Client: The target is a HEAT repeat domain-containing protein from Bacillota, possibly just one domain of it.

Target sequence: MYDKDLIRDLLIDSTHSIQEANTFFQERLNDKALLDILVEFALDDYSSDASMTASYWISNFTENLLLTIEDKLLIIQEYELDNISVHAWIALGKIKSKKGLIYLIEKRISPNLSWEAEALKHHLKESLNE

Starting minibinder sequence: SFDEEIRGLRAGRRKYRSRLRQARAALRFLENLENDEDTDEETLELVRIAKKVVEEDIDLFIEIIELFEAVIEKVKRKKRREERDND

Structure prediction before any mutation:
């Protein structure tokens, strides 16, 4: 249906606030085929601009369509580019995702990030005291 | 080199600024569930648990960012001192 190269160009134009690109997406926020292509771009790390703008437009889709990609939103929110994760949480909020709530309990309570962050904090304090 | 050290510290700071924004987005998600009139009591208890964890992460990430800022400034002062000594 959609040409992915055309959609990539539109995402890049949207990053630069080109009105025609923004209108293209604004008029199609109920189109499942477009949503699926945007999810592919949100997970793609070849162009951070396309990925960030894709995640923004995903978050504006209708709730019934966002429900169809709930598991993908949980993958997208893990992406370390901060705007991508922020938009994924907005989308999870719109669908009142209980999977998102459970993820936060299980993943944030699980040990790895907290121990790494505490070790880093200790290292930085040592650097200050040299 | 000092410049390489500063670039590495800034990259670390940027990583934790990103993690802080992610944690704040997760906190806002939790607050919206908490304030939603349709949220049942079982879910509210889970929200309270998750909020405590996310808020602790936020405090930790803020502290780490502040430490990065302090170490960056210390390295910049060392660089300025060595530049004077080499002139």
């Amino acid at each position: 249906m959609y040409d992915k190269d055309l959609i990539r160009d539109l995402l890049i134009d949207s990053t630069h606030s080109i009105q025609e690109a923004n209108t293209f997406f604004q008029e199609r926020l109920n189109d499942k085929a477009l949503l699926d292509i945007l999810v592919e771009f949100a997970l793609d790390d070849y162009s951070s601009d396309a990925s960030m703008t894709a995640s923004y437009w995903i978050s504006n889709f209708t709730e019934n369509l966002l429900l169809t990609i709930e598991d993908k939103l949980l993958i997208i929110q893990e992406y370390e580019l901060d705007n991508i994760s922020v938009h994924a949480w907005i989308a999870l909020g719109k669908i009142k995702s209980k999977k998102g709530l459970i993820y936060l309990i299980e993943k944030r309570i699980s040990p790895n990030l907290s121990w790494e962050a505490e070790a880093l904090k200790h290292h930085l304090k040592e650097s200050l005291n040299e | 080199s000092f410049d390489e050290e500063i670039r590495g510290l800034r990259a670390g700071r940027r990583k934790y600024r990103s993690r802080l924004r992610q944690a704040r987005a997760a906190l806002r998600f939790l607050e919206n569930l908490e304030n939603d009139e349709d949220t049942d009591e079982e879910t509210l208890e889970l929200v309270r648990i998750a909020k405590k964890v996310v808020e602790e992460d936020i405090d930790l990430f803020i502290e780490i960012i502040e430490l990065f800022e302090a170490v960056i400034e210390k390295v910049k002062r060392k660089k300025r001192r060595e530049e004077r000594d080499n002139d």

Consultant: The structures and binding outcomes discussed here are all computed predictions, not measurements.

Client: In the first trial, do the binder mutations R21->H and F29->Q weaken or strengthen binding?

Consultant: They are predicted to weaken it greatly, so the start remains the incumbent. F29 lies in a largely nonpolar pocket formed by the target's W89, L92, G93, S97, G100, L101 and L104. Glutamine leaves it and rests against I90. The binder's H21 keeps a hydrogen bond to target D82 but loses arginine's salt bridge. Either change could be costly.

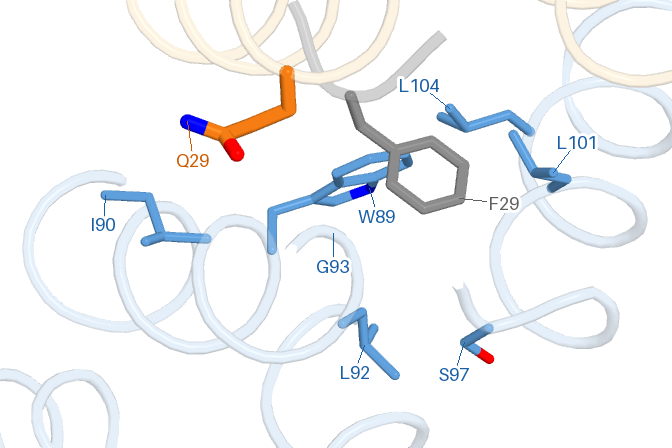
F29->Q beside target W89, I90, L101 and L104, with the old side chain gray, the new one orange and target residues blue. In every panel, a dashed line is a polar contact in that particular model; the text goes by what most predictions agree on, which may be fewer bonds.

Client: D36->E, L60->F and V71->T: good idea or bad idea for binding?

Consultant: Bad idea; predicted binding drops. The binder's loop loses its salt bridge to target K96. On the second helix, F60 meets the same target residues as leucine, A117, E118 and K121, while the more polar T71 only grazes the target's L124, S127 and L128, where valine packs.

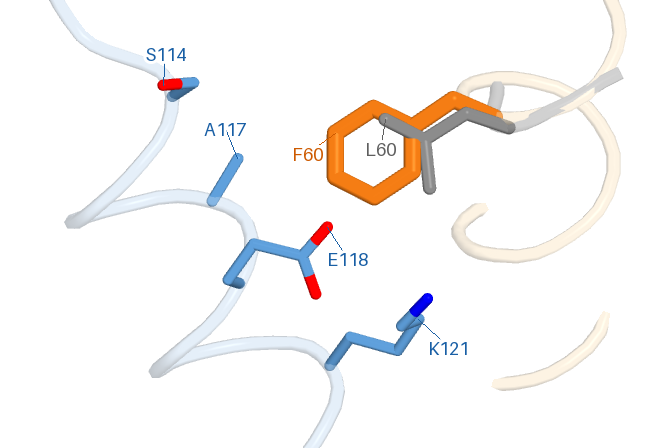
L60->F with target S114, A117, E118 and K121.

Client: Would you expect Q22->Y, F29->Y and I64->F to loosen the binder's hold?

Consultant: Yes, the modelled hold loosens sharply. Y22 reaches the target's Q77, W89 and R108, Y29 stays in the pocket, and F64 extends to target L120, K121 and L124. Yet the binder's A26, L60 and F68 each lose some packing. The larger rings may crowd their neighbours, though the contacts don't explain so large a fall.

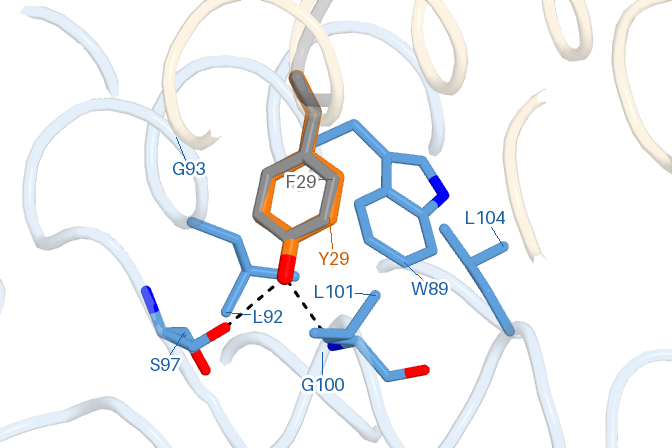
F29->Y among target W89, L92, S97, L101 and L104.

Client: Explain how Q22->M and D87->N change binding.

Consultant: They leave predicted binding about as is, and the incumbent stays. Methionine gives up glutamine's hydrogen bond to the backbone of target Y79 and packs against E80 and S85, suggesting that bond is dispensable. Binder position 87 has no lasting target contact either way.

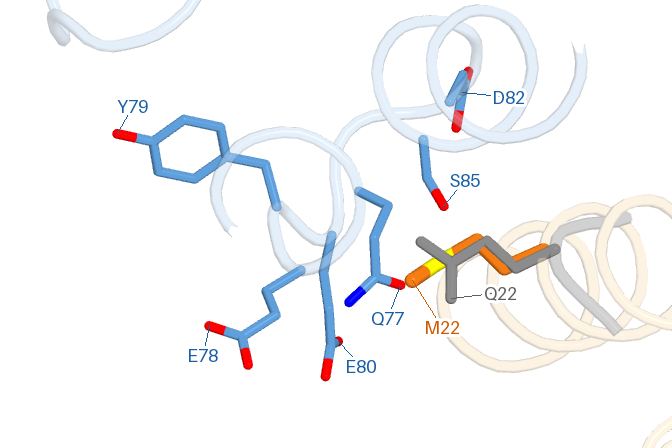
Q22->M near target Y79, E80, D82 and S85.

Client: Is the variant with A26->W and I49->M an upgrade or a downgrade?

Consultant: A predicted upgrade, and it becomes the incumbent. Alanine on the first helix touches the target's W89 and L104; tryptophan keeps those and extends to R108 and I109. On the second helix, M49 reaches target I105, which isoleucine does not steadily contact. Both plausibly bury more nonpolar surface, so they share the credit.

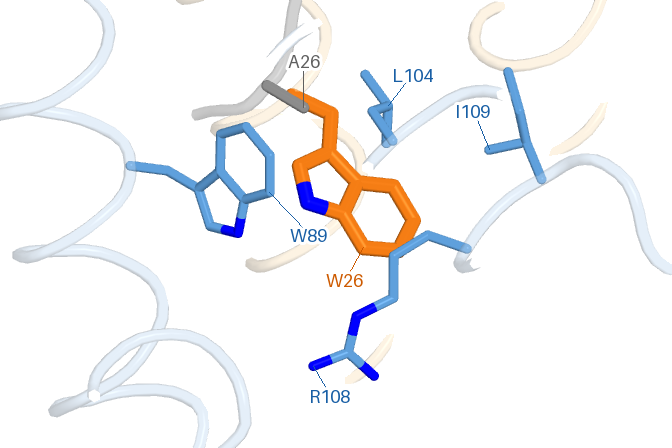
A26->W with target W89, L104, R108 and I109.

Client: I need a short answer for my report: what is the expected effect of F29->Y, V47->A and A70->Q?

Consultant: Expected to have little effect, so they aren't kept. Tyrosine preserves most of the pocket packing and hydrogen-bonds to the target backbone at S97 and L101. A47 nearly lets go of target L101, while Q70 lies against target L128 as alanine does. The pocket seems to accept a hydroxyl without clearly rewarding it.

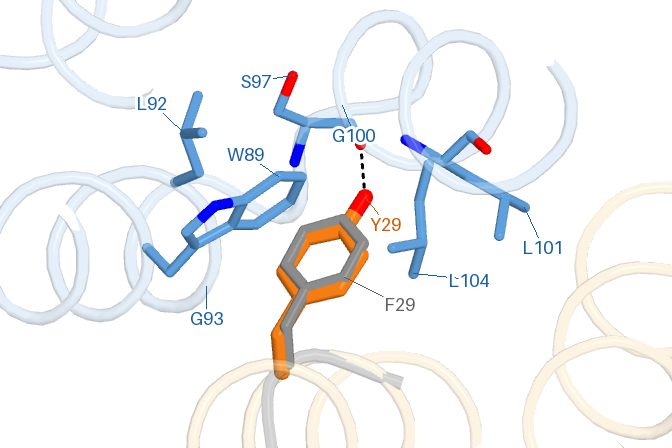
F29->Y beside target W89, G93, S97 and L101.

Client: Do L9->Q, W26->A and M49->L weaken or strengthen binding?

Consultant: They weaken it in the prediction. Going back to alanine gives up the target's R108 and I109, and L49 only brushes target I105, where methionine packs. Binder position 9 hardly meets the target either way. This supports the value of W26 and M49 without separating them.

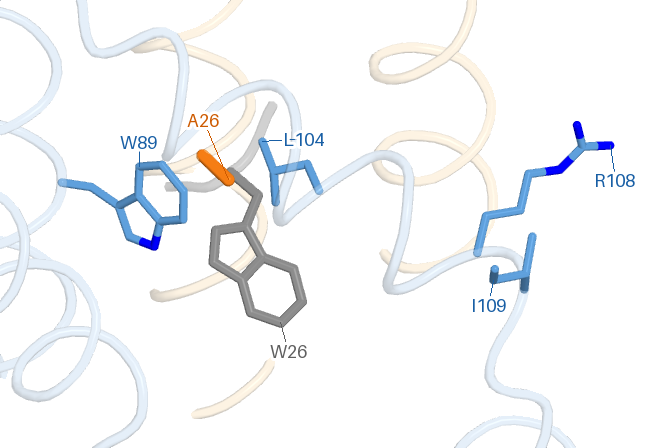
W26->A facing target W89, L104, R108 and I109.

Client: V47->A, F68->L and A70->D: good idea or bad idea?

Consultant: Neither, really. Predicted binding holds steady, and the incumbent stands. L68 keeps the target's L124 but drops L120, A47 pulls away from target L101, and D70 still rests on target L128. These binder positions appear forgiving of smaller side chains at 47 and 68 and a charge at 70.

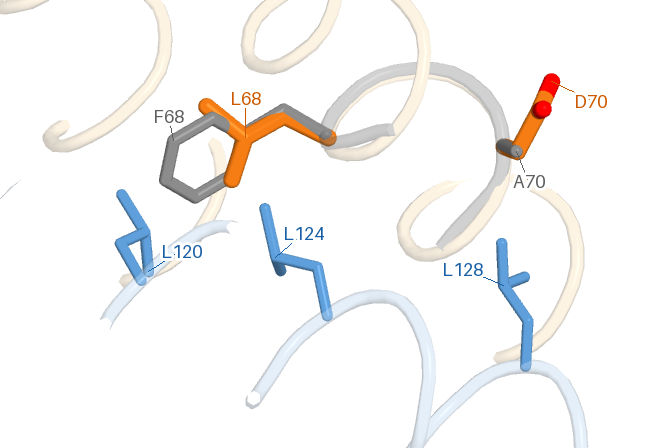
F68->L and A70->D with target L120, L124 and L128.

Client: Would you expect A25->Y and L30->I to loosen the hold?

Consultant: Yes, it is predicted to loosen. Neither finds a new partner: Y25 still meets target V86, and I30 target L104. Elsewhere the binder gains some contacts but loses others, including W26 against target R108. Extra bulk at 25 or a beta-branched side chain at 30 may disturb how the helix sits.

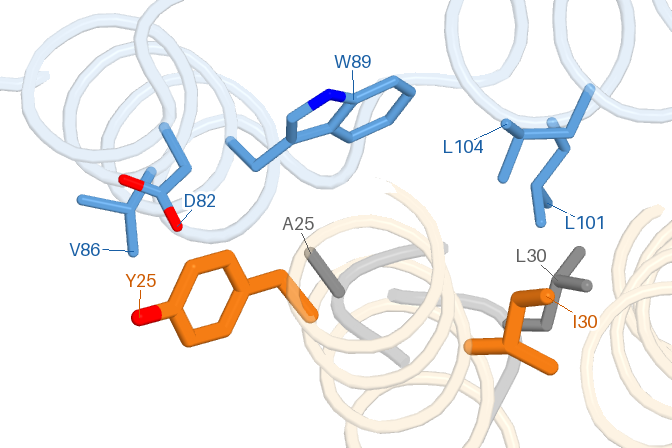
A25->Y and L30->I near target V86, W89 and L104.

Client: Briefly, how do Q22->M, I64->V and F68->S change binding?

Consultant: They boost predicted binding, giving a new incumbent. M22 trades a hydrogen bond to target S85 for packing on D82 and S85. S68 largely withdraws from the target's L120 and L124, while V64 adds L120 to its partners A117 and K121. The binder's L60 and F61 also gain contacts, so smaller side chains may let the second helix settle better. No single mutation can be credited.

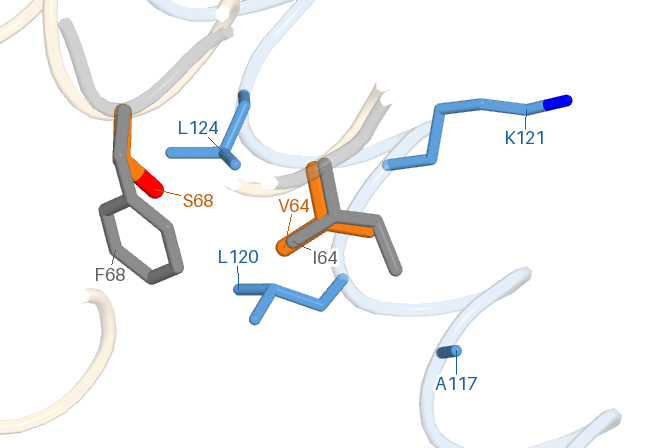
I64->V and F68->S with target A117, L120, K121 and L124.

Client: Is the variant with F29->L and L46->I an upgrade or a downgrade?

Consultant: Neither; it is a sideways move in the model and isn't kept. Leucine retains the target's W89, G93 and S97 and adds K96, but loses L92, G100, L101 and L104. Meanwhile the binder's I46 picks up target L101. That may compensate, or leucine may simply be adequate here.

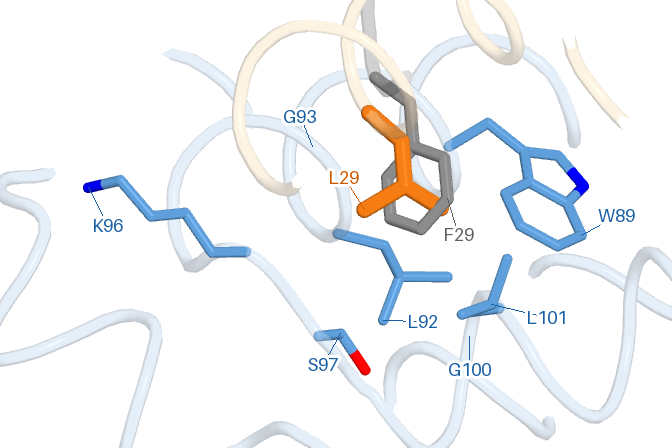
F29->L among target W89, G93, K96, S97 and L101.

Client: For my report, what is the expected effect of V47->A, D57->L and A70->Q?

Consultant: Expected to enhance binding, and all three enter the incumbent. Aspartate hydrogen-bonds to target S114; leucine instead packs against I109, L113 and S114, a mostly greasy patch. A47 eases off target L101, and Q70 stays on target L128. Those two change little in the earlier trial alongside F29->Y, so L57 is the likeliest contributor, though it isn't tested alone.

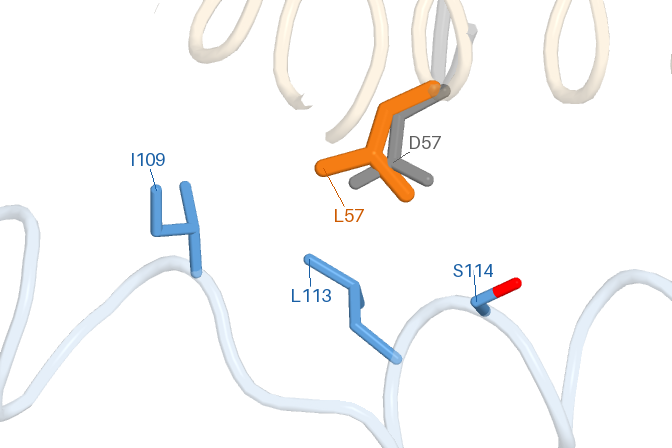
D57->L against target I109, L113 and S114.

Client: Do A25->L and N32->R weaken or strengthen binding?

Consultant: The prediction is weaker binding. Binder position 25 still touches only target V86, and position 32 only target G93, so the contacts don't explain the drop. It is another case of enlarging A25 without finding a new partner.

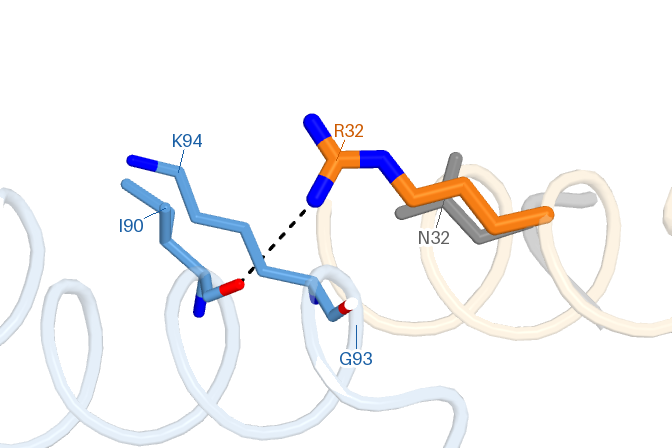
N32->R near target I90, G93 and K94.

Client: K15->W, F29->N and T43->Y: good idea or bad idea?

Consultant: Bad idea; computed binding falls. W15 forfeits lysine's salt bridge to target E116. The small, polar N29 hydrogen-bonds to the backbone of target W89 but leaves the pocket's leucines uncovered. Y43 spreads from target K98 onto L101 and I102, apparently not enough to compensate, and the binder's D40 loses its salt bridge to K98.

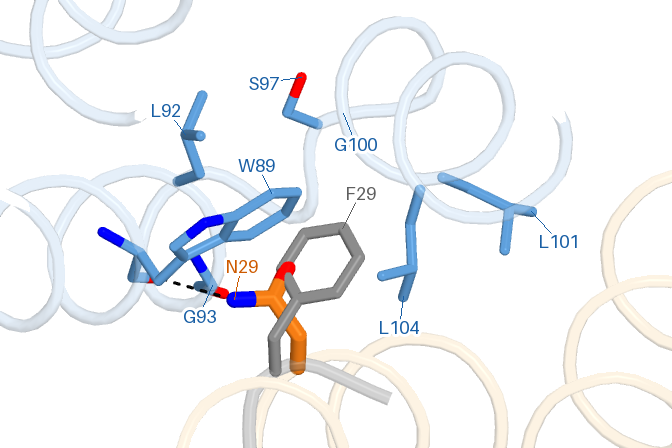
F29->N with target W89, L92, G93, L101 and L104.

Client: Would you expect W26->Y, F29->Y and L30->F to loosen the hold?

Consultant: Yes, the predicted hold slackens. Y29 fills the pocket and F30 adds target L101, but Y26 falls short of the target's I109 and L113, which tryptophan reaches. The binder's L57 and F61 also lose I109 and L113, respectively. Thinner coverage of that patch is a plausible cause.

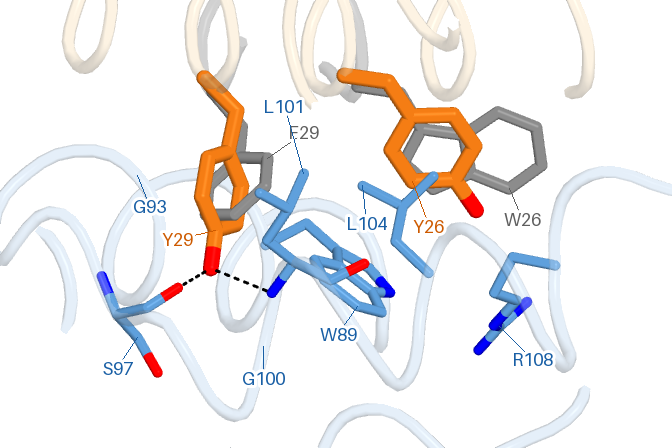
F29->Y and W26->Y beside target W89, L101, L104 and R108.

Client: How do F29->Q, L30->A and D36->E change binding?

Consultant: They erode predicted binding severely. Q29 touches the target's W89 and G93 and hydrogen-bonds to the S97 backbone, but abandons L92, L101 and L104. A30 lets go of target L104 too, while E36 stays against target K96. Removing two neighbouring hydrophobic side chains probably leaves this surface poorly covered.

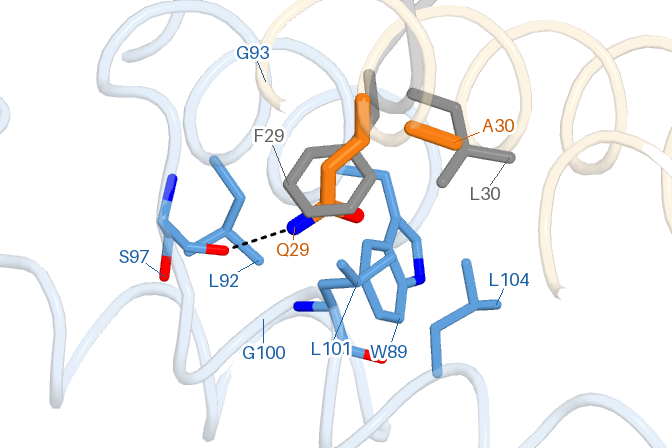
F29->Q and L30->A with target W89, S97, L101 and L104.

Client: Is the variant with F29->Y, F61->L and S68->L an upgrade or a downgrade?

Consultant: A predicted downgrade. Y29 again sits in the pocket, and L68 restores packing on target L124. However, L61 loses phenylalanine's contacts with target L113 and A117, and the binder's L57 slips off target I109 and S114. Since Y29 is tolerated in an earlier trial, suspicion falls on the second helix.

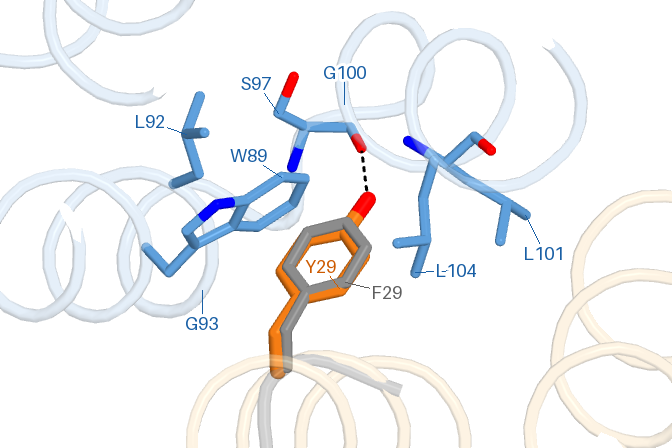
F29->Y among target W89, L92, G100, L101 and L104.

Client: A short answer again: what is the expected effect of R21->N, F29->M and A47->L?

Consultant: Expected to diminish binding greatly. N21 replaces the salt bridge to target D82 with a hydrogen bond. M29 keeps only the target's W89, G93 and L104, and although L47 packs on target L101, the binder's L33 loses it. Leucine at 29 also sheds contacts with no overall penalty, so the lost charge at 21 may matter here.

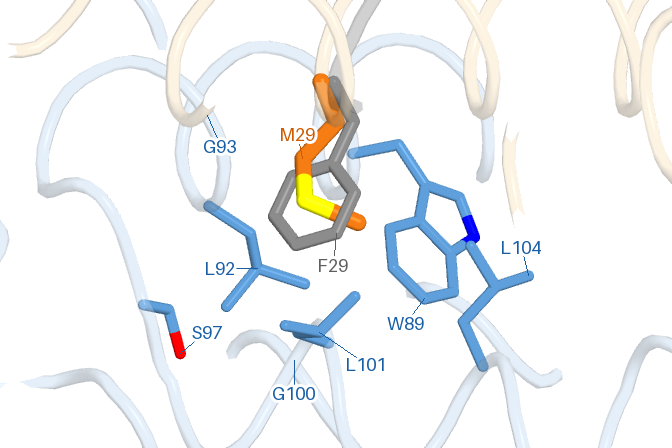
F29->M with target W89, G93, L101 and L104.

Client: Which design is best overall?

Consultant: The incumbent carrying Q22->M, A26->W, V47->A, I49->M, D57->L, I64->V, F68->S and A70->Q. It is predicted to bind far better than the start, with a confidently modelled interface.

Final sequence: SFDEEIRGLRAGRRKYRSRLRMARAWLRFLENLENDEDTDEETLELARMAKKVVEELIDLFIEVIELSEQVIEKVKRKKRREERDND

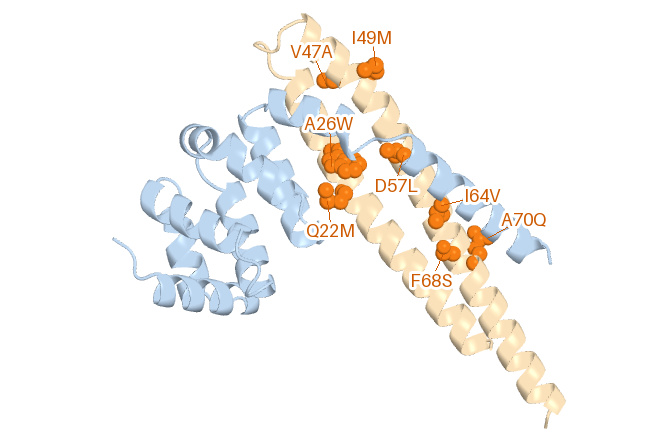
The final complex, with the target pale blue, the binder pale orange and side chains that differ from the start as orange spheres.

Client: What does this target want from a binder?

Consultant: The predictions favor broad hydrophobic coverage from both binder helices, with the caveat that every trial combines mutations. On the first helix, F29 fills the target pocket around W89, L92, L101 and L104; tyrosine or leucine can be tolerated there. W26 reaches on to target I109 and L113, and L30 covers target L104.

On the second helix, they favor L57 and F61 over the target's I109, L113 and A117, compact V64 with small S68 near target L120 and L124, and nonpolar V71 by target L128. M49 arrives in a gain but has no steady contact in the final model. Binder positions 47 and 70 look permissive.

Around the edges, the favored design pairs binder K15 and R19 with target E116, R21 with D82, D40 with K98, and E63 with K121. The predictions argue against glutamine or asparagine at binder position 29, and possibly methionine, and against shrinking W26 or F61, enlarging A25, or giving up R21's charge.